Mutating a nanobody against an AIG2-like family protein

The target is an AIG2-like family protein from Pseudomonadota, or possibly one domain of it.

Target sequence: MTSETFLYFAYGSNMSAPRLLAADRTPSAQWMGAARVAGYRLVFDKVGRDGSGKADCERTGAPTDVVHGALFRIALGDRPALDRAEGLGNGYDAFEIGVDTDSGVASALTYLATRKDAALRPFTWYMHHVLHGARQCGLPSAYIAAIERVTAVRDLDAVRETHELSIYSKR

Starting nanobody: QVQLQESGGGLVQPGGSLRLSCAASGSISSILSTGWYRQAPGKQRELVAAIARSGSTNYADSVKGRFTISRDNAKNTVYLQMNSLKPEDTAVYYCTAGTPSGDGFYWGQGTQVTVSS

Predicted complex (target, then binder):
Amino acid sequence: MTSETFLYFAYGSNMSAPRLLAADRTPSAQWMGAARVAGYRLVFDKVGRDGSGKADCERTGAPTDVVHGALFRIALGDRPALDRAEGLGNGYDAFEIGVDTDSGVASALTYLATRKDAALRPFTWYMHHVLHGARQCGLPSAYIAAIERVTAVRDLDAVRETHELSIYSKR
Amino acid sequence: QVQLQESGGGLVQPGGSLRLSCAASGSISSILSTGWYRQAPGKQRELVAAIARSGSTNYADSVKGRFTISRDNAKNTVYLQMNSLKPEDTAVYYCTAGTPSGDGFYWGQGTQVTVSS
């Protein structure tokens, strides 16, 4: 049976397959490998609902600036849940963007930050999702090392932190 | 336009090993990923292991350290070595391949892996 699908470029916490494939997100997601977009840099200044900084694929126009991420194919029926998880209209908007793949350029859905605050810092649990996905996807080691050096702060809401990280405790 | 032929499933005791093979043919030059998803009765399909065109791999946490995916480019074949098998690994394993086009996720017919005494 054929179902309509779309390509999704994840560059933040949704690069983590355990997170993205959750039943209340996009359980149809199928990993396609790494992709990248030139003229952008990764920063963590998107205003999160919890008061922390989230990933921002910030356009710079410089050809040496590259954001790396994971490419997924997702069933169209999961799109509303993905939009909700990304907070569409609440600091991110949806765009189609040309991404470089191992087989050439592909058009993919992504979410770009519309509300930014450079004073914000990401929570350590958020960076755990980003790093898990980046390592799982096999992104370049220098890129991963740069992410590891991002200053993050501990979330004082211990219940939220435990909830967010619980997807990694299953063995 | 991509055809996948998997083999290597079967019945095995807990702690045993199996090796799955997936041979790809057809329009293979655009494949971005090849790998396996599995589905057990009453459960959602899950990613087991996949290898990207670059050689990068993606493993489910539940199989990491026990399963190894590898590729033979001369044969257009991807292998899944499954060691230390557990009853919870019992499922139909589907070979898959992804391409960037809108219709581009291909599935094999599936091969049963059963881990029981």

The site centres on the target strand carrying Q30, W31 and M32, with R73, the T101 to S103 loop and helical Q136 nearby. The binder's CDR1 covers target M32 and the loop, CDR2 lies against target W31, D102 and Q136, and CDR3 reaches target Q30, M32 and R73. Binder S33 and framework Y37 hydrogen-bond to the backbone of target W31.

Numbering is sequential along each chain rather than by an antibody scheme, and residues belong to the binder unless marked as the target's. Every structure and outcome here is a computed prediction, and none has been measured.

1. T99F/F105I changes two CDR3 residues: T99, whose backbone hydrogen-bonds to target R73, and F105, which rests on target Q30 and M32. The result is a predicted gain, and this mutant becomes the incumbent, the design on which further mutations are made. F99 keeps the backbone bond, while I105 contacts target Q30 and R73. Repacking around that arginine may help, but neither mutation can be credited alone.

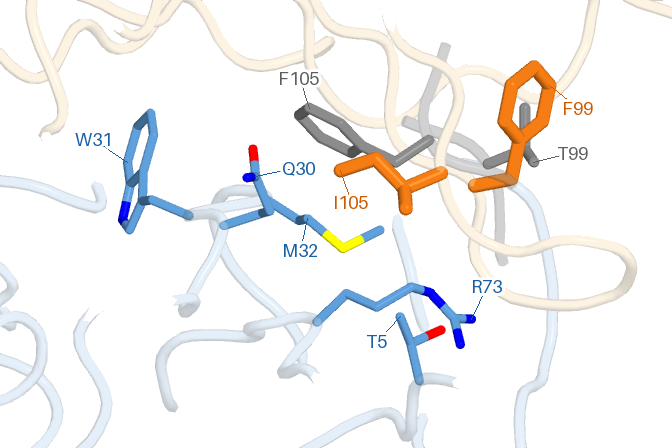
F105I and T99F beside target Q30, M32 and R73, with old side chains gray, new ones orange and target residues blue. In every panel, a dashed line is a polar contact in that particular model; the text goes by what most predictions agree on, which may be fewer bonds.

2. In L32F/P100G, the CDR1 leucine being replaced sits against target M32 and T101 to S103, and the CDR3 proline bonds through its backbone to target R73. The predicted loss is large. F32 finds no stable contact, and G100 only grazes the arginine. The ring may fit the leucine's niche poorly, and glycine may loosen CDR3.

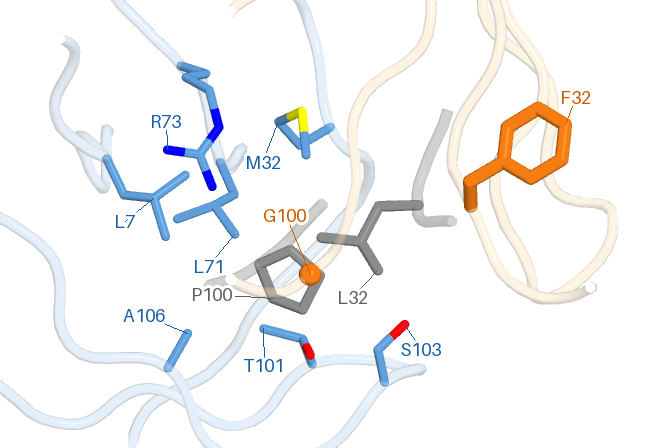
L32F and P100G with target M32, R73, T101 and S103.

3. S101R/I105F replaces a CDR3 serine that brushes target R73 and the isoleucine lying on target Q30 and R73. A large predicted loss follows, with no reliable placement of the binder. There are therefore no contacts to explain it, although the starting design shows that F105 can be accommodated.

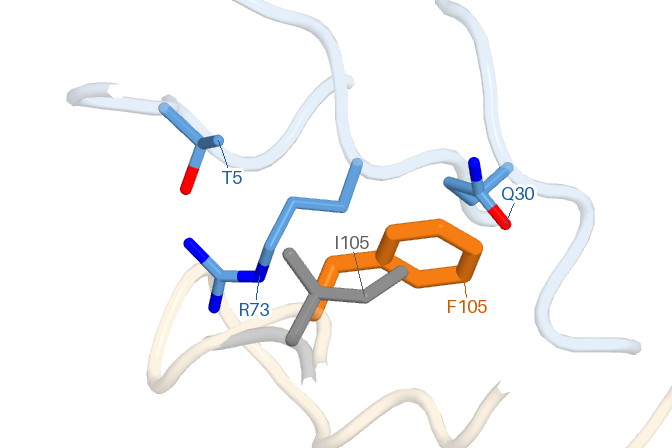
I105F overlaid on the incumbent's pose, near target T5, Q30 and R73.

4. S33G/N58D alters CDR1 S33, which bonds to the backbone of target W31 and touches target M32, and CDR2 N58, which meets target W31 and Q136. This brings a large predicted loss and an uncertain pose. Glycine removes a hydroxyl and aspartate puts a charge beside an aromatic ring, either of which could be costly.

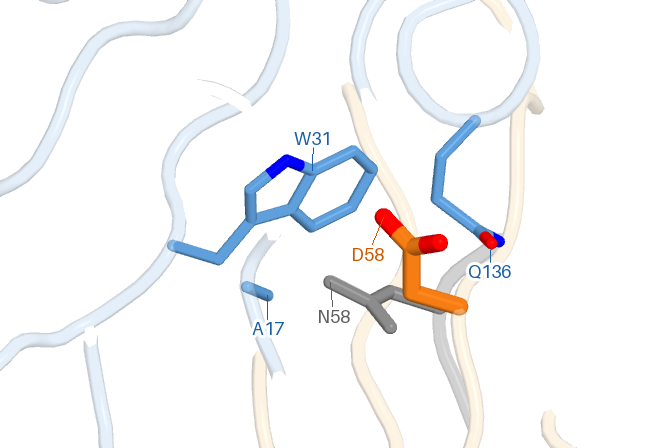
N58D superimposed on the incumbent's pose, with target A17, W31 and Q136.

5. I28T/F99T changes a CDR1 residue with no lasting target contact and reverts F99, whose backbone bonds to target R73. The mutant suffers a large predicted loss. It docks differently, with T28 still out of contact and T99 just reaching target V66. Phenylalanine may help shape CDR3, though I28 could equally be supporting CDR1.

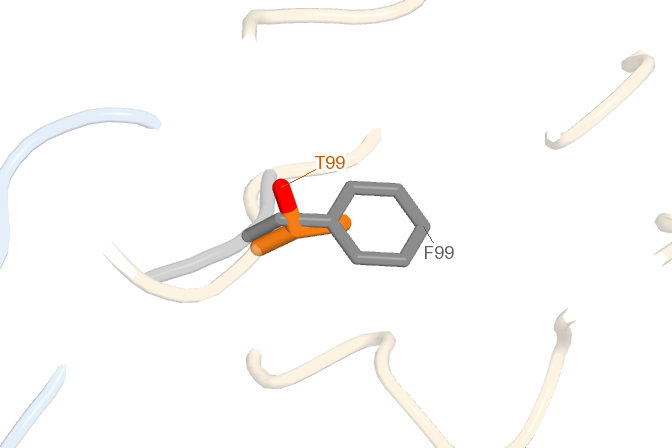
F99T with the old binder laid onto the new pose and no target residue near enough to draw.

6. Y59W/T96V involves two marginal contacts, CDR2 Y59 near target Q136 and CDR3 T96 near target Q30. The outcome is a large predicted loss, and no dependable pose emerges. Such light contacts do not explain it, though added bulk or the missing threonine hydroxyl might contribute.

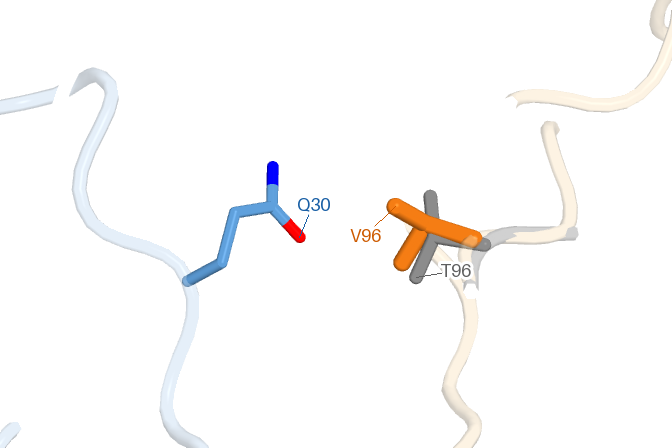
T96V placed on the incumbent's pose beside target Q30.

7. A52G/S54N acts on CDR2, where A52 leans on target W31 and S54 skims target D102. It gives a predicted loss. G52 scarcely reaches the tryptophan, and N54 makes only glancing contact with target D102, C137 and G138. Removing the methyl group from beside the ring is a plausible cause.

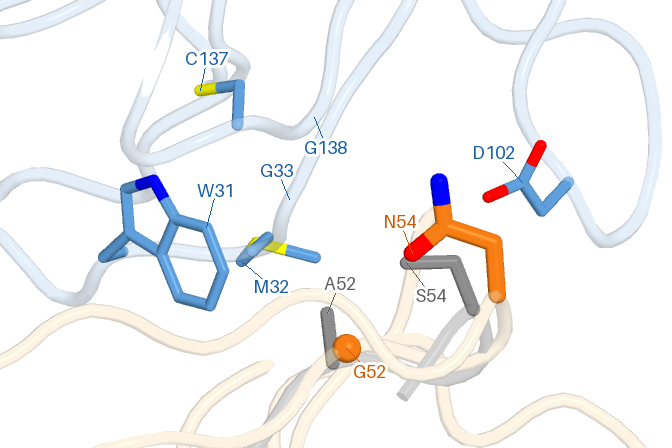
S54N and A52G near target W31, D102, C137 and G138.

8. N58G/F99T removes the side chain lying against target W31 and Q136 and again replaces F99, a backbone partner of target R73. The predicted loss is large, and the binder's position is unresolved. Both positions have now figured in two losses, but always with another mutation, so the blame cannot be divided.

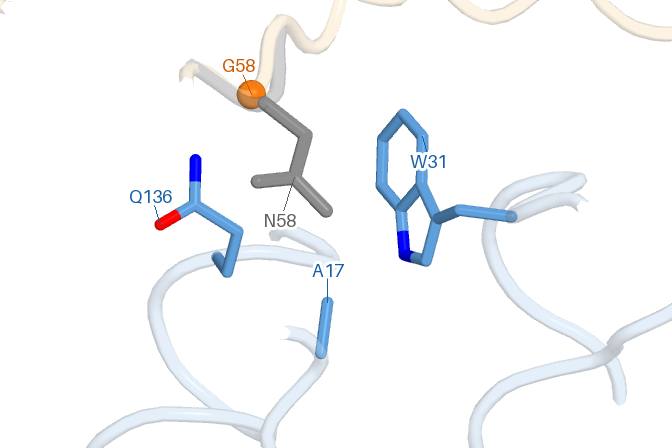
N58G overlaid on the incumbent's pose, with target A17, W31 and Q136.

9. A52E/I105Y enlarges A52, which sits on target W31, and I105, which sits on target Q30 and R73. The pair produces a large predicted loss without a trustworthy pose. Burying a carboxylate against tryptophan may be unfavorable, and the tyrosine hydroxyl may lack room or a partner.

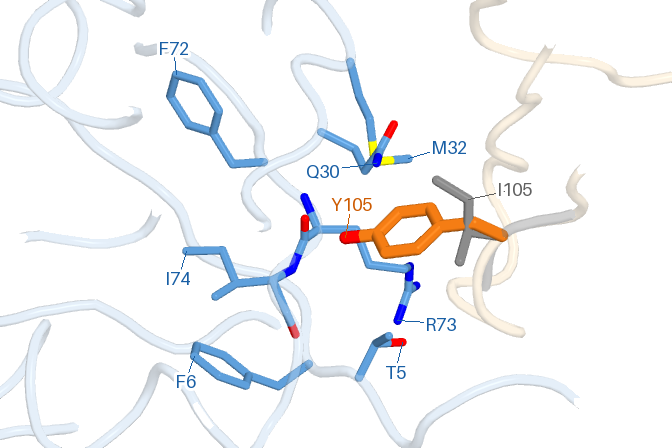
I105Y set on the incumbent's pose, among target T5, Q30, M32 and R73.

10. L32H/R53N/T96S/I105W spans all three CDRs. L32 contacts target M32 and T101 to S103, R53 meets target D102, T96 brushes target Q30, and I105 covers target Q30 and R73. Together they incur a large predicted loss. With no credible pose the cause is unclear, though polar histidine and bulky tryptophan both replace aliphatic packing residues.

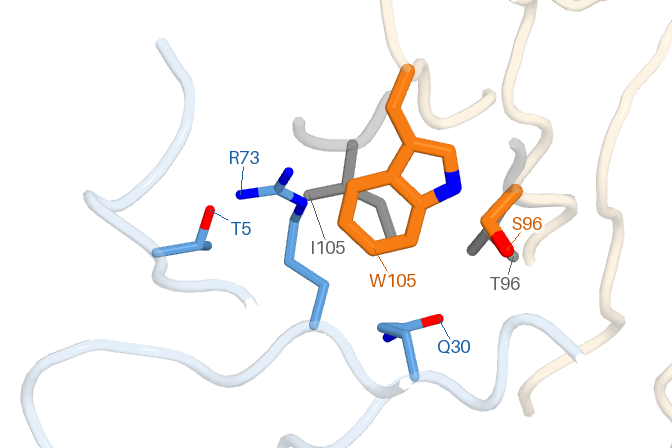
I105W and T96S superimposed on the incumbent's pose, near target T5, Q30 and R73.

11. R53H/S101D replaces the CDR2 arginine resting on target D102 and the serine at the edge of target R73. A predicted loss results. H53 touches target D102 and S103 only lightly, and D101 forms no salt bridge with target R73. I105 and framework W107 stop packing against target Q30, although T96 and A97 gain bonds to it. Losing a positive charge beside the target aspartate may contribute.

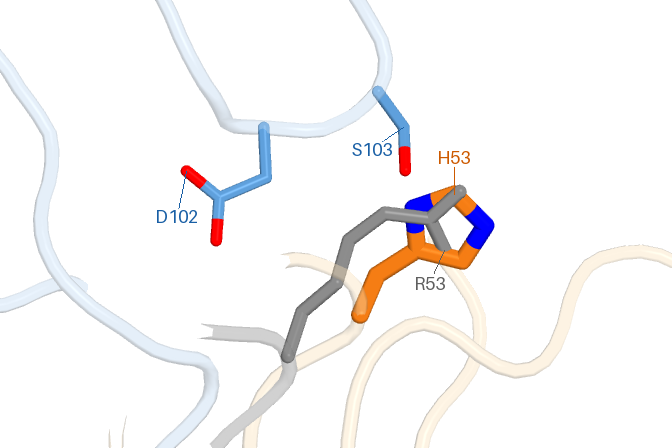
R53H beside target D102 and S103.

12. A50Y/N58H puts rings at two CDR2 positions that contact target W31, with N58 also meeting target Q136. This is a large predicted loss, and the binder cannot be placed with confidence. Alanine already reaches the tryptophan, so tyrosine may crowd it, but the histidine could also be responsible.

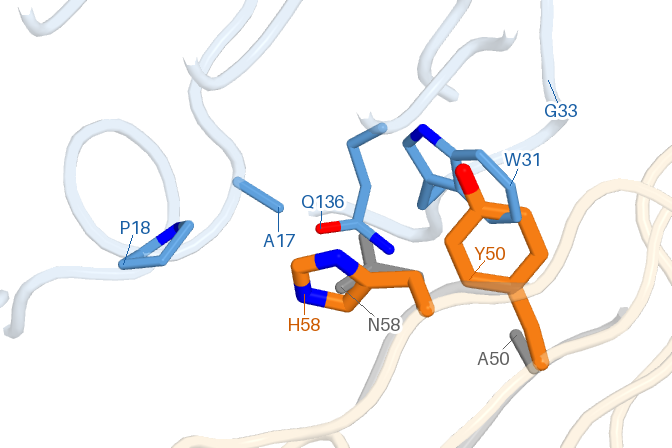
N58H and A50Y laid onto the incumbent's pose, with target A17, W31 and Q136.

13. A52M/Y59K/P100L/S101R changes A52 on target W31, Y59 at the fringe of target Q136, P100 with its backbone bond to target R73, and S101, which grazes that arginine. The combination yields a predicted gain and becomes the incumbent. M52 stretches across target W31, M32 and G33, while K59 remains peripheral. L100 keeps the backbone bond and adds packing against target S103 and A106, and R101 bonds to the backbone of target V105. Framework Q44, R45 and D61 gain hydrogen bonds, though S33 loses its own. Broader nonpolar contact is a likely contributor, but no single mutation is isolated.

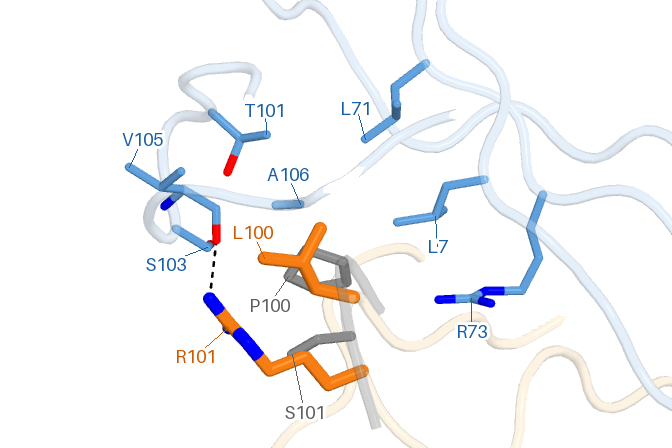
P100L and S101R with target R73, S103, V105 and A106.

14. T57R/G104D adds charges at CDR2 T57, which skims target W31 and Q136, and CDR3 G104, which skims target T5 and R73. The prediction is a large loss. R57 holds no steady contact, D104 hardly meets target T2 and R73, and R45 loses its bond to target P27. CDR3 may need glycine's flexibility here, but the contacts say little about the size of the effect.

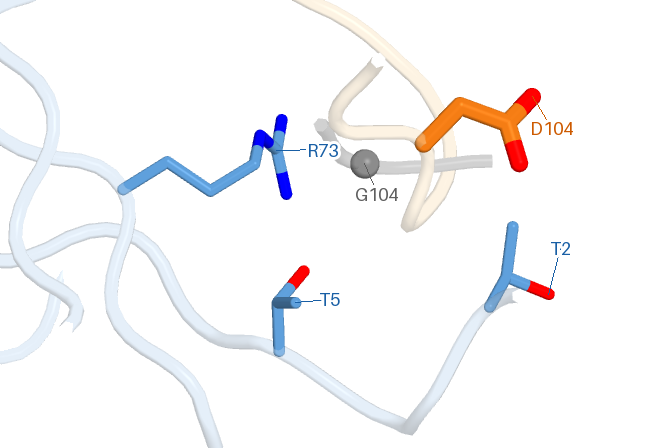
G104D near target T2, T5 and R73.

15. S33V/T96D replaces residues that now lie against target M32 and Q30, respectively. It leads to a large predicted loss. Both contacts survive, and D96 even adds a hydrogen bond to target Q30, but L32 leaves target M32 and Y37 leaves target Q30. Other contacts form too, so the cause is uncertain; the cost of stripping water from aspartate is one possibility.

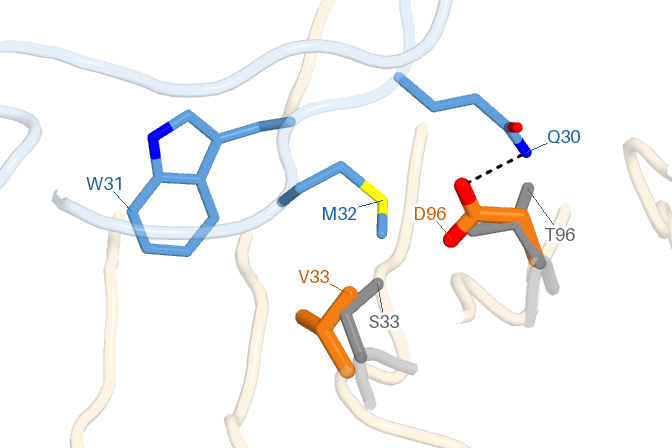
S33V and T96D along target Q30, W31 and M32.

16. T34M/I105F changes a CDR1 residue with no persistent target contact and the isoleucine on target Q30 and R73. A predicted gain makes this the new incumbent. M34 stays out of contact, while F105 spreads over target T5, S28, Q30, R73 and A75. S33 regains its bond to target W31, and the Y106 backbone bonds to target Q30. The ring seems to fill this patch better, though M34 may act within the binder. I105F also appeared, with S101R, in the loss of mutant 3, which suggests that their value depends on the surrounding sequence.

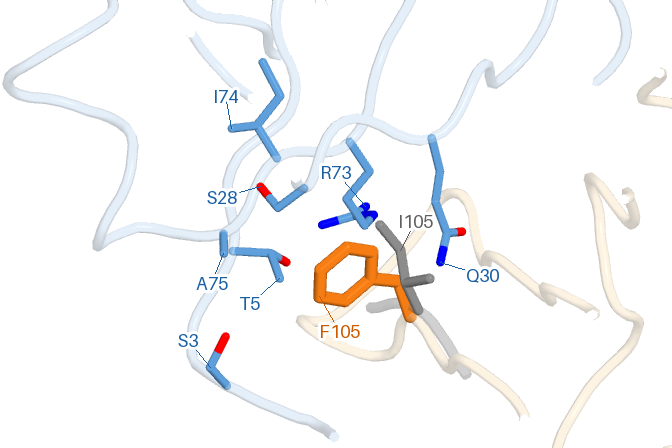
I105F among target T5, S28, Q30, R73 and A75.

17. A97S/Y106H alters CDR3 at A97, just touching target Q30, and Y106, which rests on target T2 and bonds through its backbone to target Q30. The mutant shows a predicted loss. Both new residues merely brush the glutamine, and F105 loses target S28. The smaller ring may anchor this end of the loop less well.

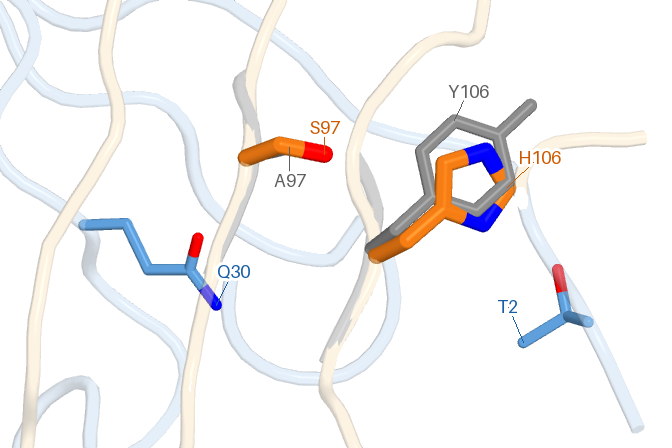
Y106H and A97S beside target T2 and Q30.

18. S33G/G98A removes the serine side chain that engages target W31 and M32, and adds a methyl to a CDR3 glycine lightly touching target Q30 and M32. The change amounts to a predicted loss. A98 now packs against the methionine, but G33 has no stable contact, and T96 and Y106 lose packing on target Q30 and T2, respectively. The new contacts apparently do not make up for these and the missing serine hydrogen bond.

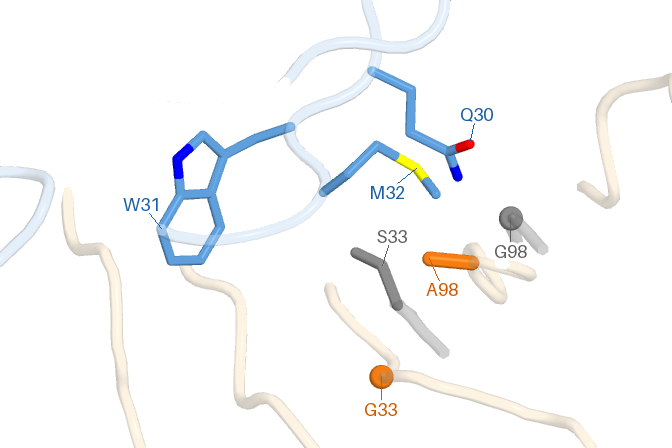
G98A and S33G with target Q30, W31 and M32.

The best design overall is mutant 16, a large predicted gain over the start, with a confidently modelled interface. It carries T34M/A52M/Y59K/T99F/P100L/S101R, and position 105 has returned to phenylalanine.

Final sequence: QVQLQESGGGLVQPGGSLRLSCAASGSISSILSMGWYRQAPGKQRELVAAIMRSGSTNKADSVKGRFTISRDNAKNTVYLQMNSLKPEDTAVYYCTAGFLRGDGFYWGQGTQVTVSS

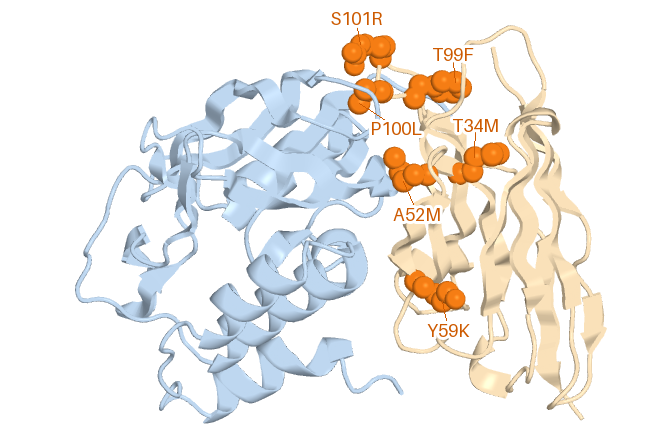
The whole final complex, with the target pale blue, the binder pale orange and side chains that differ from the start as orange spheres.

The predictions favor a binder that covers target W31 and M32 closely with uncharged side chains: leucine at 32, a small alanine at 50, a flexible methionine at 52 and asparagine at 58. The hydroxyls of S33 and Y37 secure the backbone of that strand, while R53 reaches the neighboring target loop.

In CDR3, they favor backbone hydrogen bonds to target R73 from F99, L100 and G102, with the leucine also packing on target S103 and A106 and R101 bonding to target V105. An aromatic run of F105, Y106 and W107 gathers around target Q30, although the preference at 105 depends on context.

They disfavor mutants with glycine at 33, 52, 58 or 100, acidic residues at 52, 58, 96, 101 or 104, rings at 32 or 50, or anything larger than phenylalanine at 105. Each of these came with other mutations, so they are cautions about combinations rather than rules for single residues.